The antibody Fv covered a surface made mostly of β-strands and their connecting loops, with a short stretch of helix at one edge, on Replication factor A protein 3 from Agaricomycetes. The patch mixed exposed aliphatic side chains with polar and charged ones.

Target sequence: MTEHISTRVNSHRLAAYIGRTVRLVGKTLKIQGDTAIVEASDGGQVEIRLPKDPPLTGTYNEIIGNVIDGSTVKMLMCIDLGSDLDMKLVDDMVELTHDPKFHEKMFT

Starting Fv: VH: QVQLQESGPGLVKPSETLSLTCTVSGFSVSSYAVHWVRQAPGKGLEWLGVIRYAGKTYYNTPFTSRLTISVDTSKNQFSLKLSSVTAADTAVYYCARGTAVEIDHWGQGTLVTVSS VL: EIVLTQSPDFQSVTPKEKVTITCRASQSVYGLLHWYQQKPDQSPKLLIKTKSHLESGIPSRFSGSGSGTDFTLTINSLEAEDAATYYCQQSEFFLSTFGQGTKLEIK

All structures and outcomes here were computed, with binding judged by a model's score and never measured. Numbering is sequential along each chain, and residues labelled VH or VL belong to the binder. Each mutant was made from the best design so far, called the parent, and compared with it.

## Mutant 1: VH Tyr32 and Arg52

VH p.Tyr32Arg replaced a ring lying against target Ile18, while VH p.Arg52Asn removed a salt bridge to target Glu47 and a hydrogen bond to target Thr72. The pair scored far below the parent. No reliable pose emerged, and either loss could have been responsible.

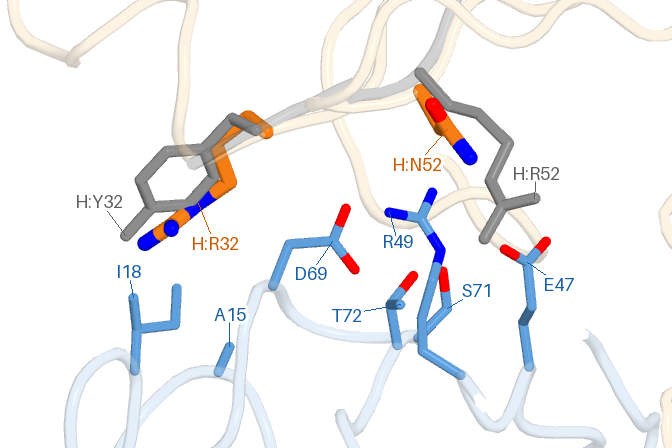
VH p.Tyr32Arg and p.Arg52Asn near target Ile18, Glu47 and Thr72, with old side chains gray, new ones orange and target residues blue. In every panel, a dashed line is a polar contact in that particular model; the text follows the consensus of the predictions, so the two can differ.

## Mutant 2: VL His53

In CDR-L2, VL p.His53Leu replaced an imidazole that rested against target His12 and hydrogen-bonded to it. Predicted affinity fell sharply. The model could not place the binder with confidence, perhaps because leucine offered no hydrogen-bonding group to this polar spot.

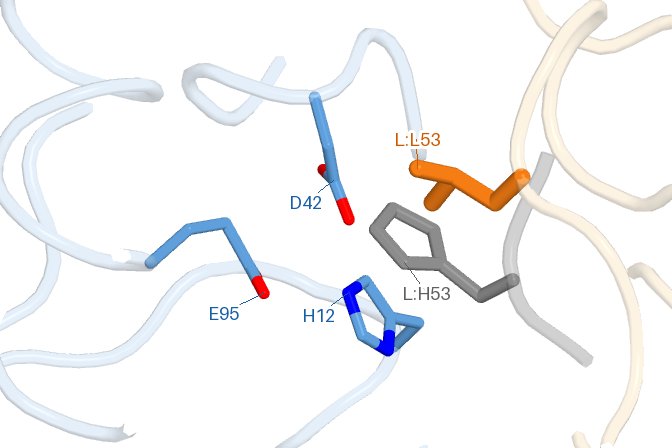
VL p.His53Leu with target His12, Asp42 and Glu95.

## Mutant 3: VL Glu92

VL p.Glu92Thr changed a CDR-L3 residue that only grazed target Gln45. It came out far ahead in the prediction and became the parent. Threonine made equally little contact, so the contacts did not explain the gain. Removing a negative charge may have eased repulsion from a target surface bearing Glu39, Asp42 and Glu47.

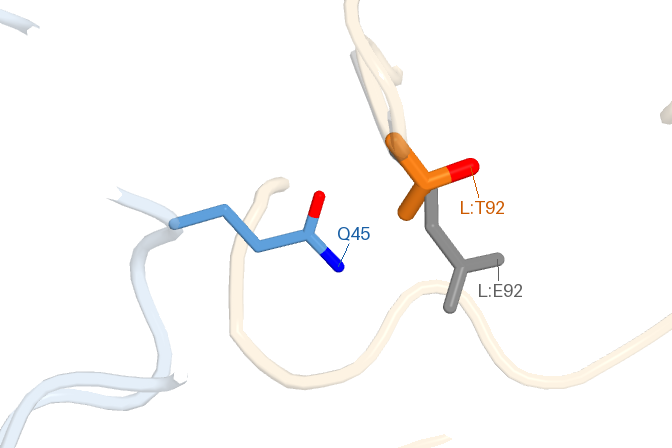
VL p.Glu92Thr beside target Gln45.

## Mutant 4: VL Thr50

VL p.Thr50Glu put an acid where threonine had leaned on target Asp42. The mutation was expected to hurt binding and was not kept. Glutamate hydrogen-bonded to target His12, and VH gained contacts with target Glu47 and Asp69 but lost packing against target Ile18 and Arg49. Repulsion from the nearby aspartate may have prompted this rearrangement.

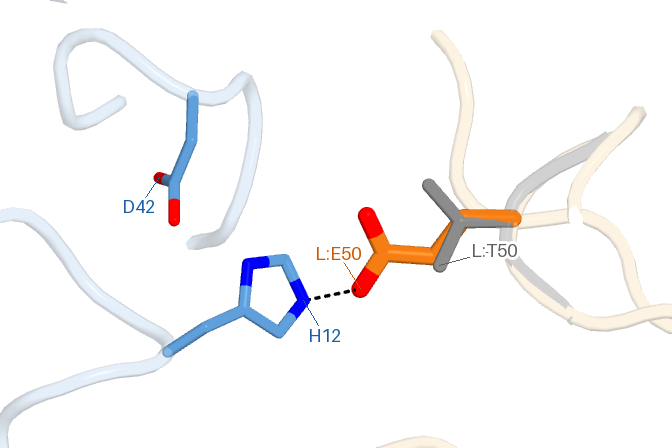
VL p.Thr50Glu with target His12 and Asp42, the parent overlaid on the new pose.

## Mutant 5: VH Tyr53 and VL Phe93

VH p.Tyr53Leu and VL p.Phe93Ser removed two aromatic rings. The tyrosine had hydrogen-bonded to target Glu47 and lain against target Arg49, Ile68 and Thr72. The phenylalanine had covered target Leu29, Lys30 and Ile37, with a backbone hydrogen bond to target Gln45. By the score, this mutant was greatly inferior. It had no dependable pose, plausibly through lost packing at either site or both.

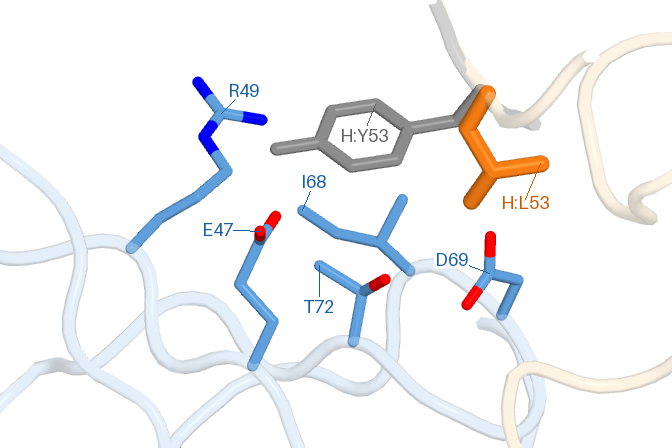
VH p.Tyr53Leu overlaid on the parent's pose, with target Glu47, Arg49, Ile68 and Thr72.

## Mutant 6: VL Phe93

VL p.Phe93His exchanged the ring over target Leu29, Lys30 and Ile37 for a smaller, polar one. It came out far behind in the prediction, with its placement uncertain. Histidine was probably a poor match for two aliphatic side chains and the hydrocarbon stem of a lysine.

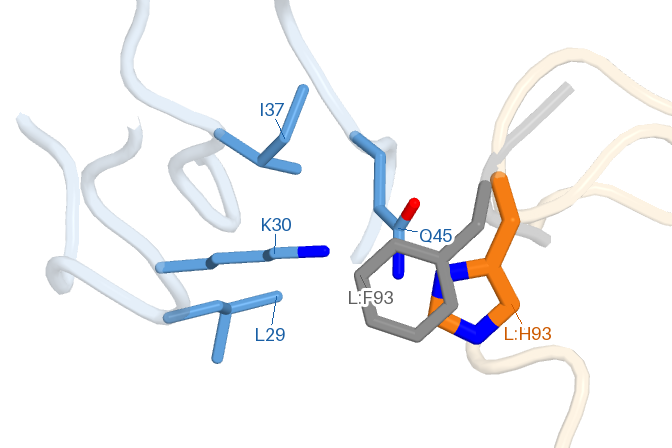
VL p.Phe93His with target Leu29, Lys30, Ile37 and Gln45.

## Mutant 7: VH Tyr53

VH p.Tyr53Arg put a positive charge in place of the CDR-H2 ring that met target Glu47, Arg49, Ile68 and Thr72. A large fall in predicted affinity followed. Arginine merely brushed target Ile68 and Asp69. It apparently could not reproduce the ring's flat packing, and target Arg49 may have repelled it.

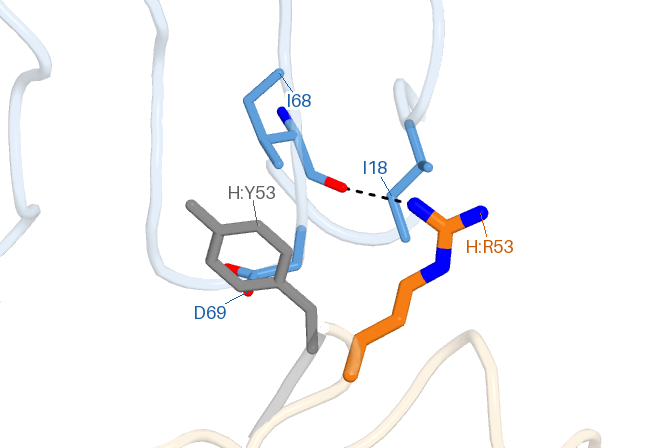
VH p.Tyr53Arg with target Ile18, Ile68 and Asp69, the parent overlaid on the new pose.

## Mutant 8: VL Phe93

With VL p.Phe93Ile, a branched aliphatic side chain replaced the ring on target Leu29, Lys30 and Ile37. The mutant scored far below the parent and yielded no trustworthy pose. Hydrophobicity alone seemed insufficient without the reach and flat face of phenylalanine.

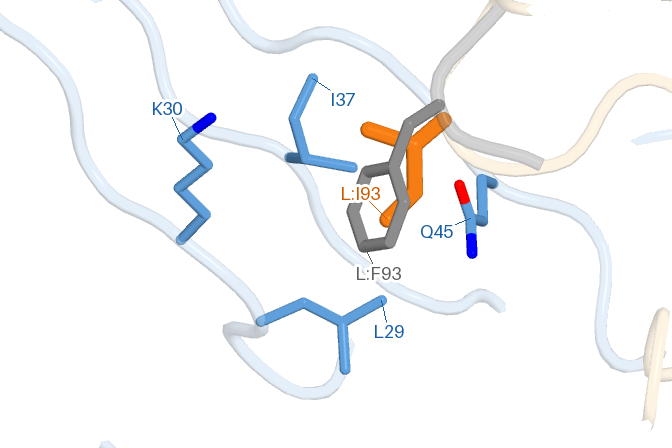
VL p.Phe93Ile with target Leu29, Lys30, Ile37 and Gln45.

## Mutant 9: VH Ser31 and Lys56

VH p.Ser31His enlarged a residue touching target Ile18, and VH p.Lys56Ser removed a salt bridge to target Glu47. Together they came out behind in the prediction. Histidine kept the contact and serine hydrogen-bonded to the glutamate, but VH Tyr32 and Tyr53 lost packing. The cost could have come from the missing charge or from disturbing those rings.

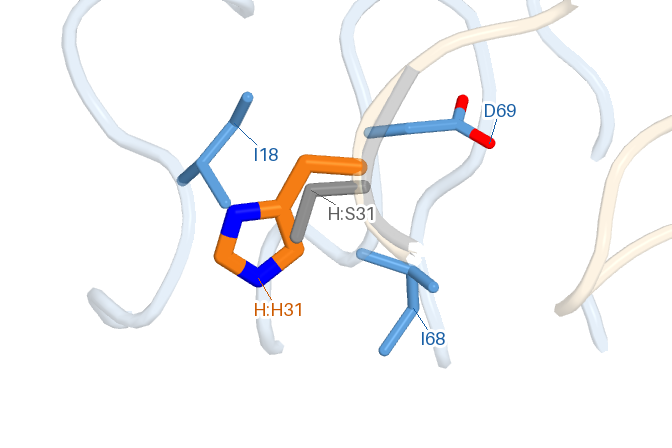
VH p.Ser31His with target Ile18, Ile68 and Asp69.

## Mutant 10: VL His53

VL p.His53Thr shortened the side chain that touched and hydrogen-bonded to target His12. Predicted affinity fell. Threonine found no lasting partner and the binder shifted, with VH giving up target Ile18 and Arg49 for new contacts at target Asp69, Gly70 and Ser71. Although polar, threonine was probably too short to hold this edge.

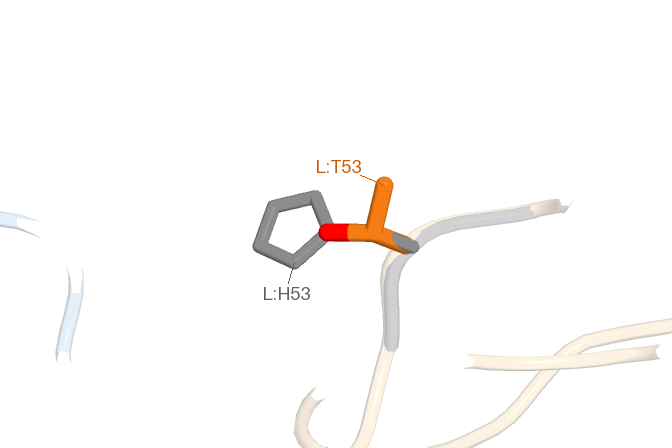
VL p.His53Thr, with the parent overlaid on the new pose.

## Mutant 11: VL His53 and Phe93

VL p.His53Thr and p.Phe93Ile together altered the partners of target His12 and of the patch around target Ile37. The combination was expected to hurt binding severely. No convincing pose was found, consistent with the penalty each mutation had carried alone.

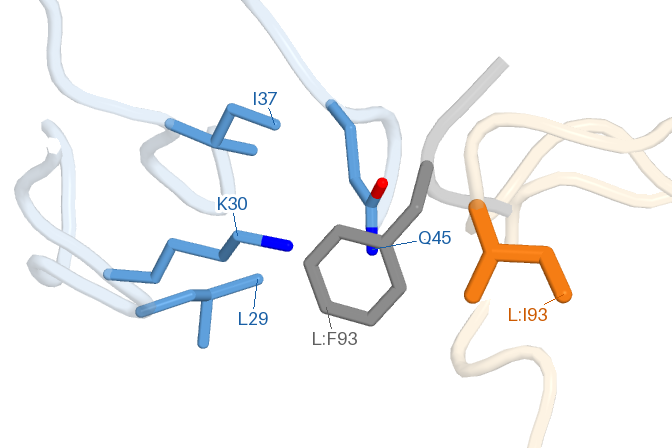
VL p.Phe93Ile overlaid on the parent's pose, with target Leu29, Lys30 and Ile37.

## Mutant 12: VL Phe93

VL p.Phe93Gly deleted the side chain covering target Leu29, Lys30 and Ile37. The score put it far below the parent, and its pose was unresolved. Glycine could in principle still make the backbone hydrogen bond to target Gln45, so lost packing or a looser loop was the likelier cause.

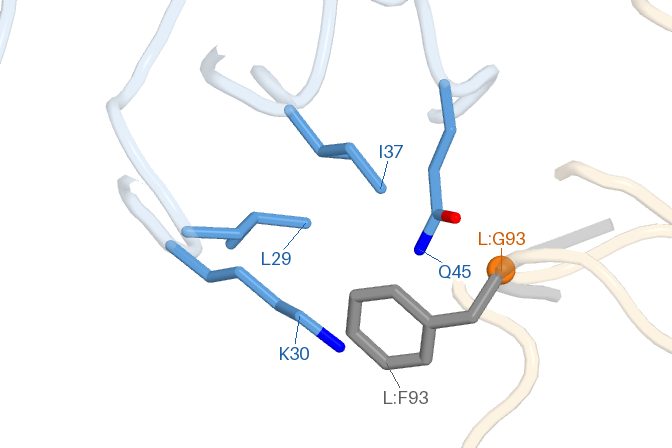
VL p.Phe93Gly overlaid on the parent's pose, with target Leu29, Ile37 and Gln45.

## Mutant 13: VL His53 and Phe93

VL p.His53Asn and p.Phe93Gln substituted amides for the rings facing target His12 and the patch around target Ile37. Predicted affinity dropped steeply, and the complex could not be modelled reliably. Earlier mutants suggested that losing phenylalanine would suffice, which left the effect of asparagine unknown.

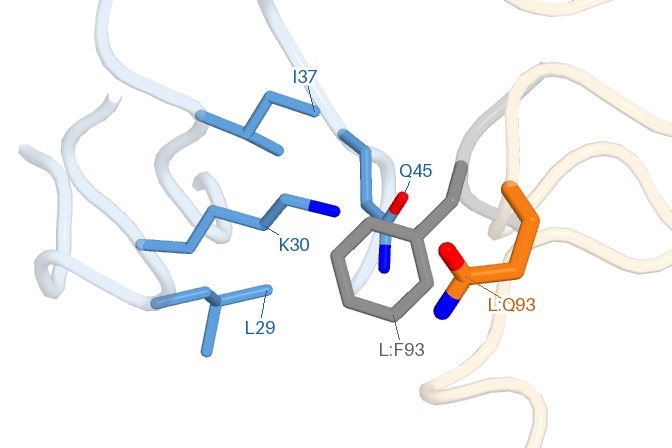
VL p.Phe93Gln overlaid on the parent's pose, with target Leu29, Lys30 and Ile37.

## Mutant 14: VL Lys51

VL p.Lys51Arg kept the charge of a CDR-L2 residue that hydrogen-bonded to the backbone of target Asp42. It scored above the parent and was carried forward. Arginine retained that bond, and VL Thr92 now settled against target Gln45. The guanidinium group, with its longer reach and additional donors, may have met the backbone more comfortably.

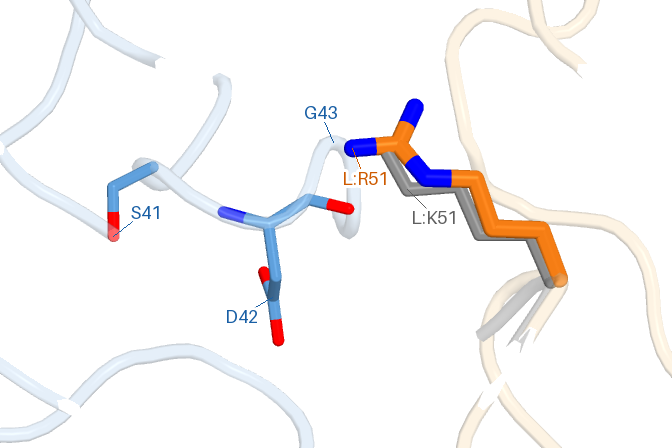
VL p.Lys51Arg with target Ser41, Asp42 and Gly43.

## Mutant 15: VL Gly31 and Phe94

VL p.Gly31Tyr added bulk where the main chain hydrogen-bonded to that of target Gly43, and VL p.Phe94Glu replaced a ring against target Ile37 and Glu47. The prediction left this mutant far behind, without a credible pose. Crowding at the close backbone approach and repulsion between glutamates were both plausible, but could not be separated.

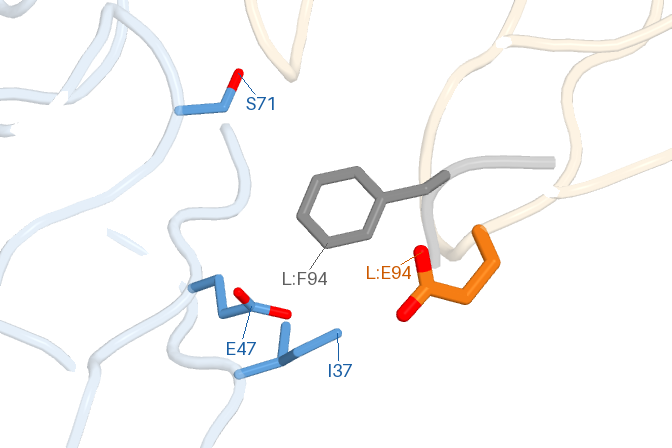
VL p.Phe94Glu overlaid on the parent's pose, with target Ile37, Glu47 and Ser71.

## Mutant 16: VH Tyr58 and VL Leu32

VH p.Tyr58Asn replaced a ring that skimmed target Glu47, while VL p.Leu32Ser shrank a side chain lying on target Gly44 and Gln45. Predicted affinity rose, and this mutant became the parent. Asparagine had no persistent contact, and serine only lightly met target Gly43, Gly44 and Gln45. The contacts offered no explanation, and neither mutation could be credited alone.

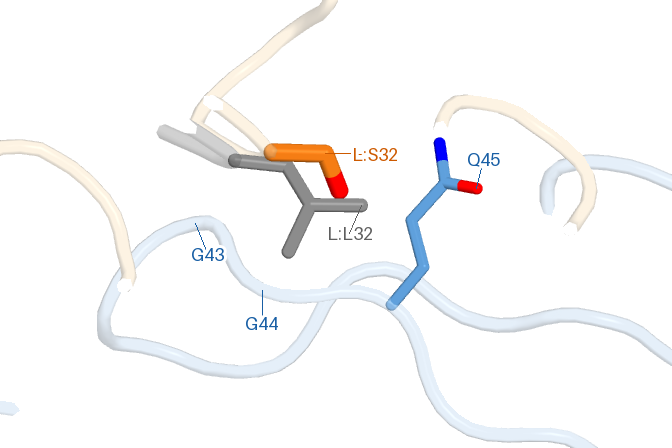
VL p.Leu32Ser with target Gly43, Gly44 and Gln45.

## Mutant 17: VL Arg51 and His53

VL p.Arg51Gln and p.His53Gln changed the residues bonded to the backbone of target Asp42 and to target His12, respectively. The mutant scored about level with the parent, which was retained. VL Gln51 made no stable contact, and VL Gly31 lost its bond to target Gly43. However, VL Gln53 lay against target His12 and hydrogen-bonded to target Asp42, possibly offsetting those losses.

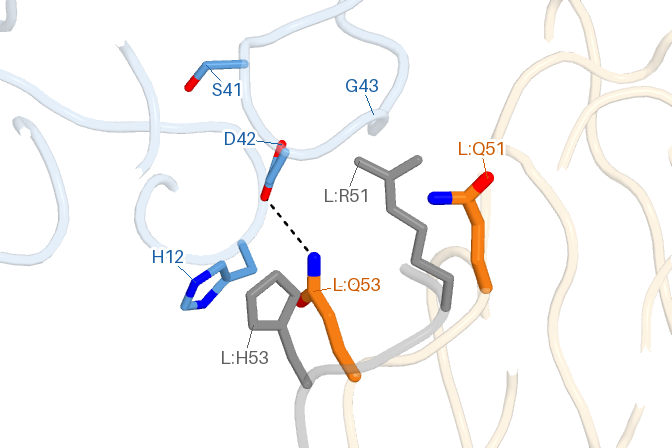
VL p.Arg51Gln and p.His53Gln with target His12, Ser41, Asp42 and Gly43.

## The best design and what the target favored

Mutant 16 was the best overall, far superior to the start by the score and with a confidently modelled interface. It carried VH p.Tyr58Asn together with VL p.Leu32Ser, p.Lys51Arg and p.Glu92Thr.

Its sequence: VH: QVQLQESGPGLVKPSETLSLTCTVSGFSVSSYAVHWVRQAPGKGLEWLGVIRYAGKTNYNTPFTSRLTISVDTSKNQFSLKLSSVTAADTAVYYCARGTAVEIDHWGQGTLVTVSS VL: EIVLTQSPDFQSVTPKEKVTITCRASQSVYGSLHWYQQKPDQSPKLLIKTRSHLESGIPSRFSGSGSGTDFTLTINSLEAEDAATYYCQQSTFFLSTFGQGTKLEIK

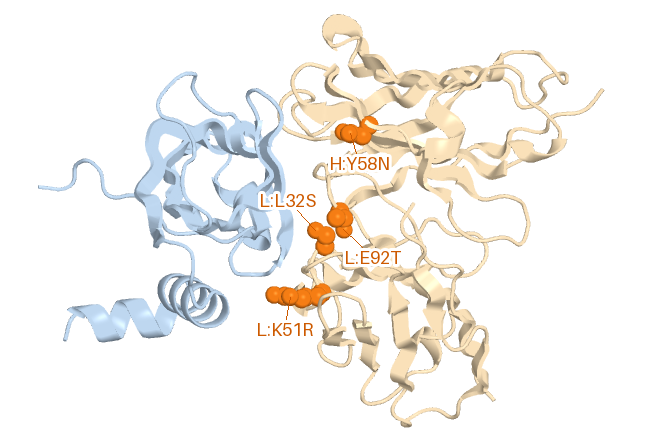
The whole complex, with the target pale blue, the binder pale orange and side chains that differ from the start as orange spheres.

The predictions favored two aromatic anchors: VL Phe93 over target Leu29, Lys30 and Ile37, and VH Tyr53 among target Glu47, Arg49, Ile68 and Thr72. No tested replacement of either was tolerated. Opposite target His12, they favored a polar side chain with enough reach at VL position 53, meaning histidine or possibly glutamine. Arginine was preferred to lysine at VL position 51, beside the backbone of target Asp42.

Paired mutations gave more tentative support for keeping VH Arg52 and Lys56 as salt-bridge partners of target Glu47, along with VH Ser31 and Tyr32 and VL Gly31 and Phe94. Smaller polar residues were favored jointly at VH position 58 and VL position 32. The predictions argued against glutamate at VL positions 50 and 92, even though the latter hardly reached the target.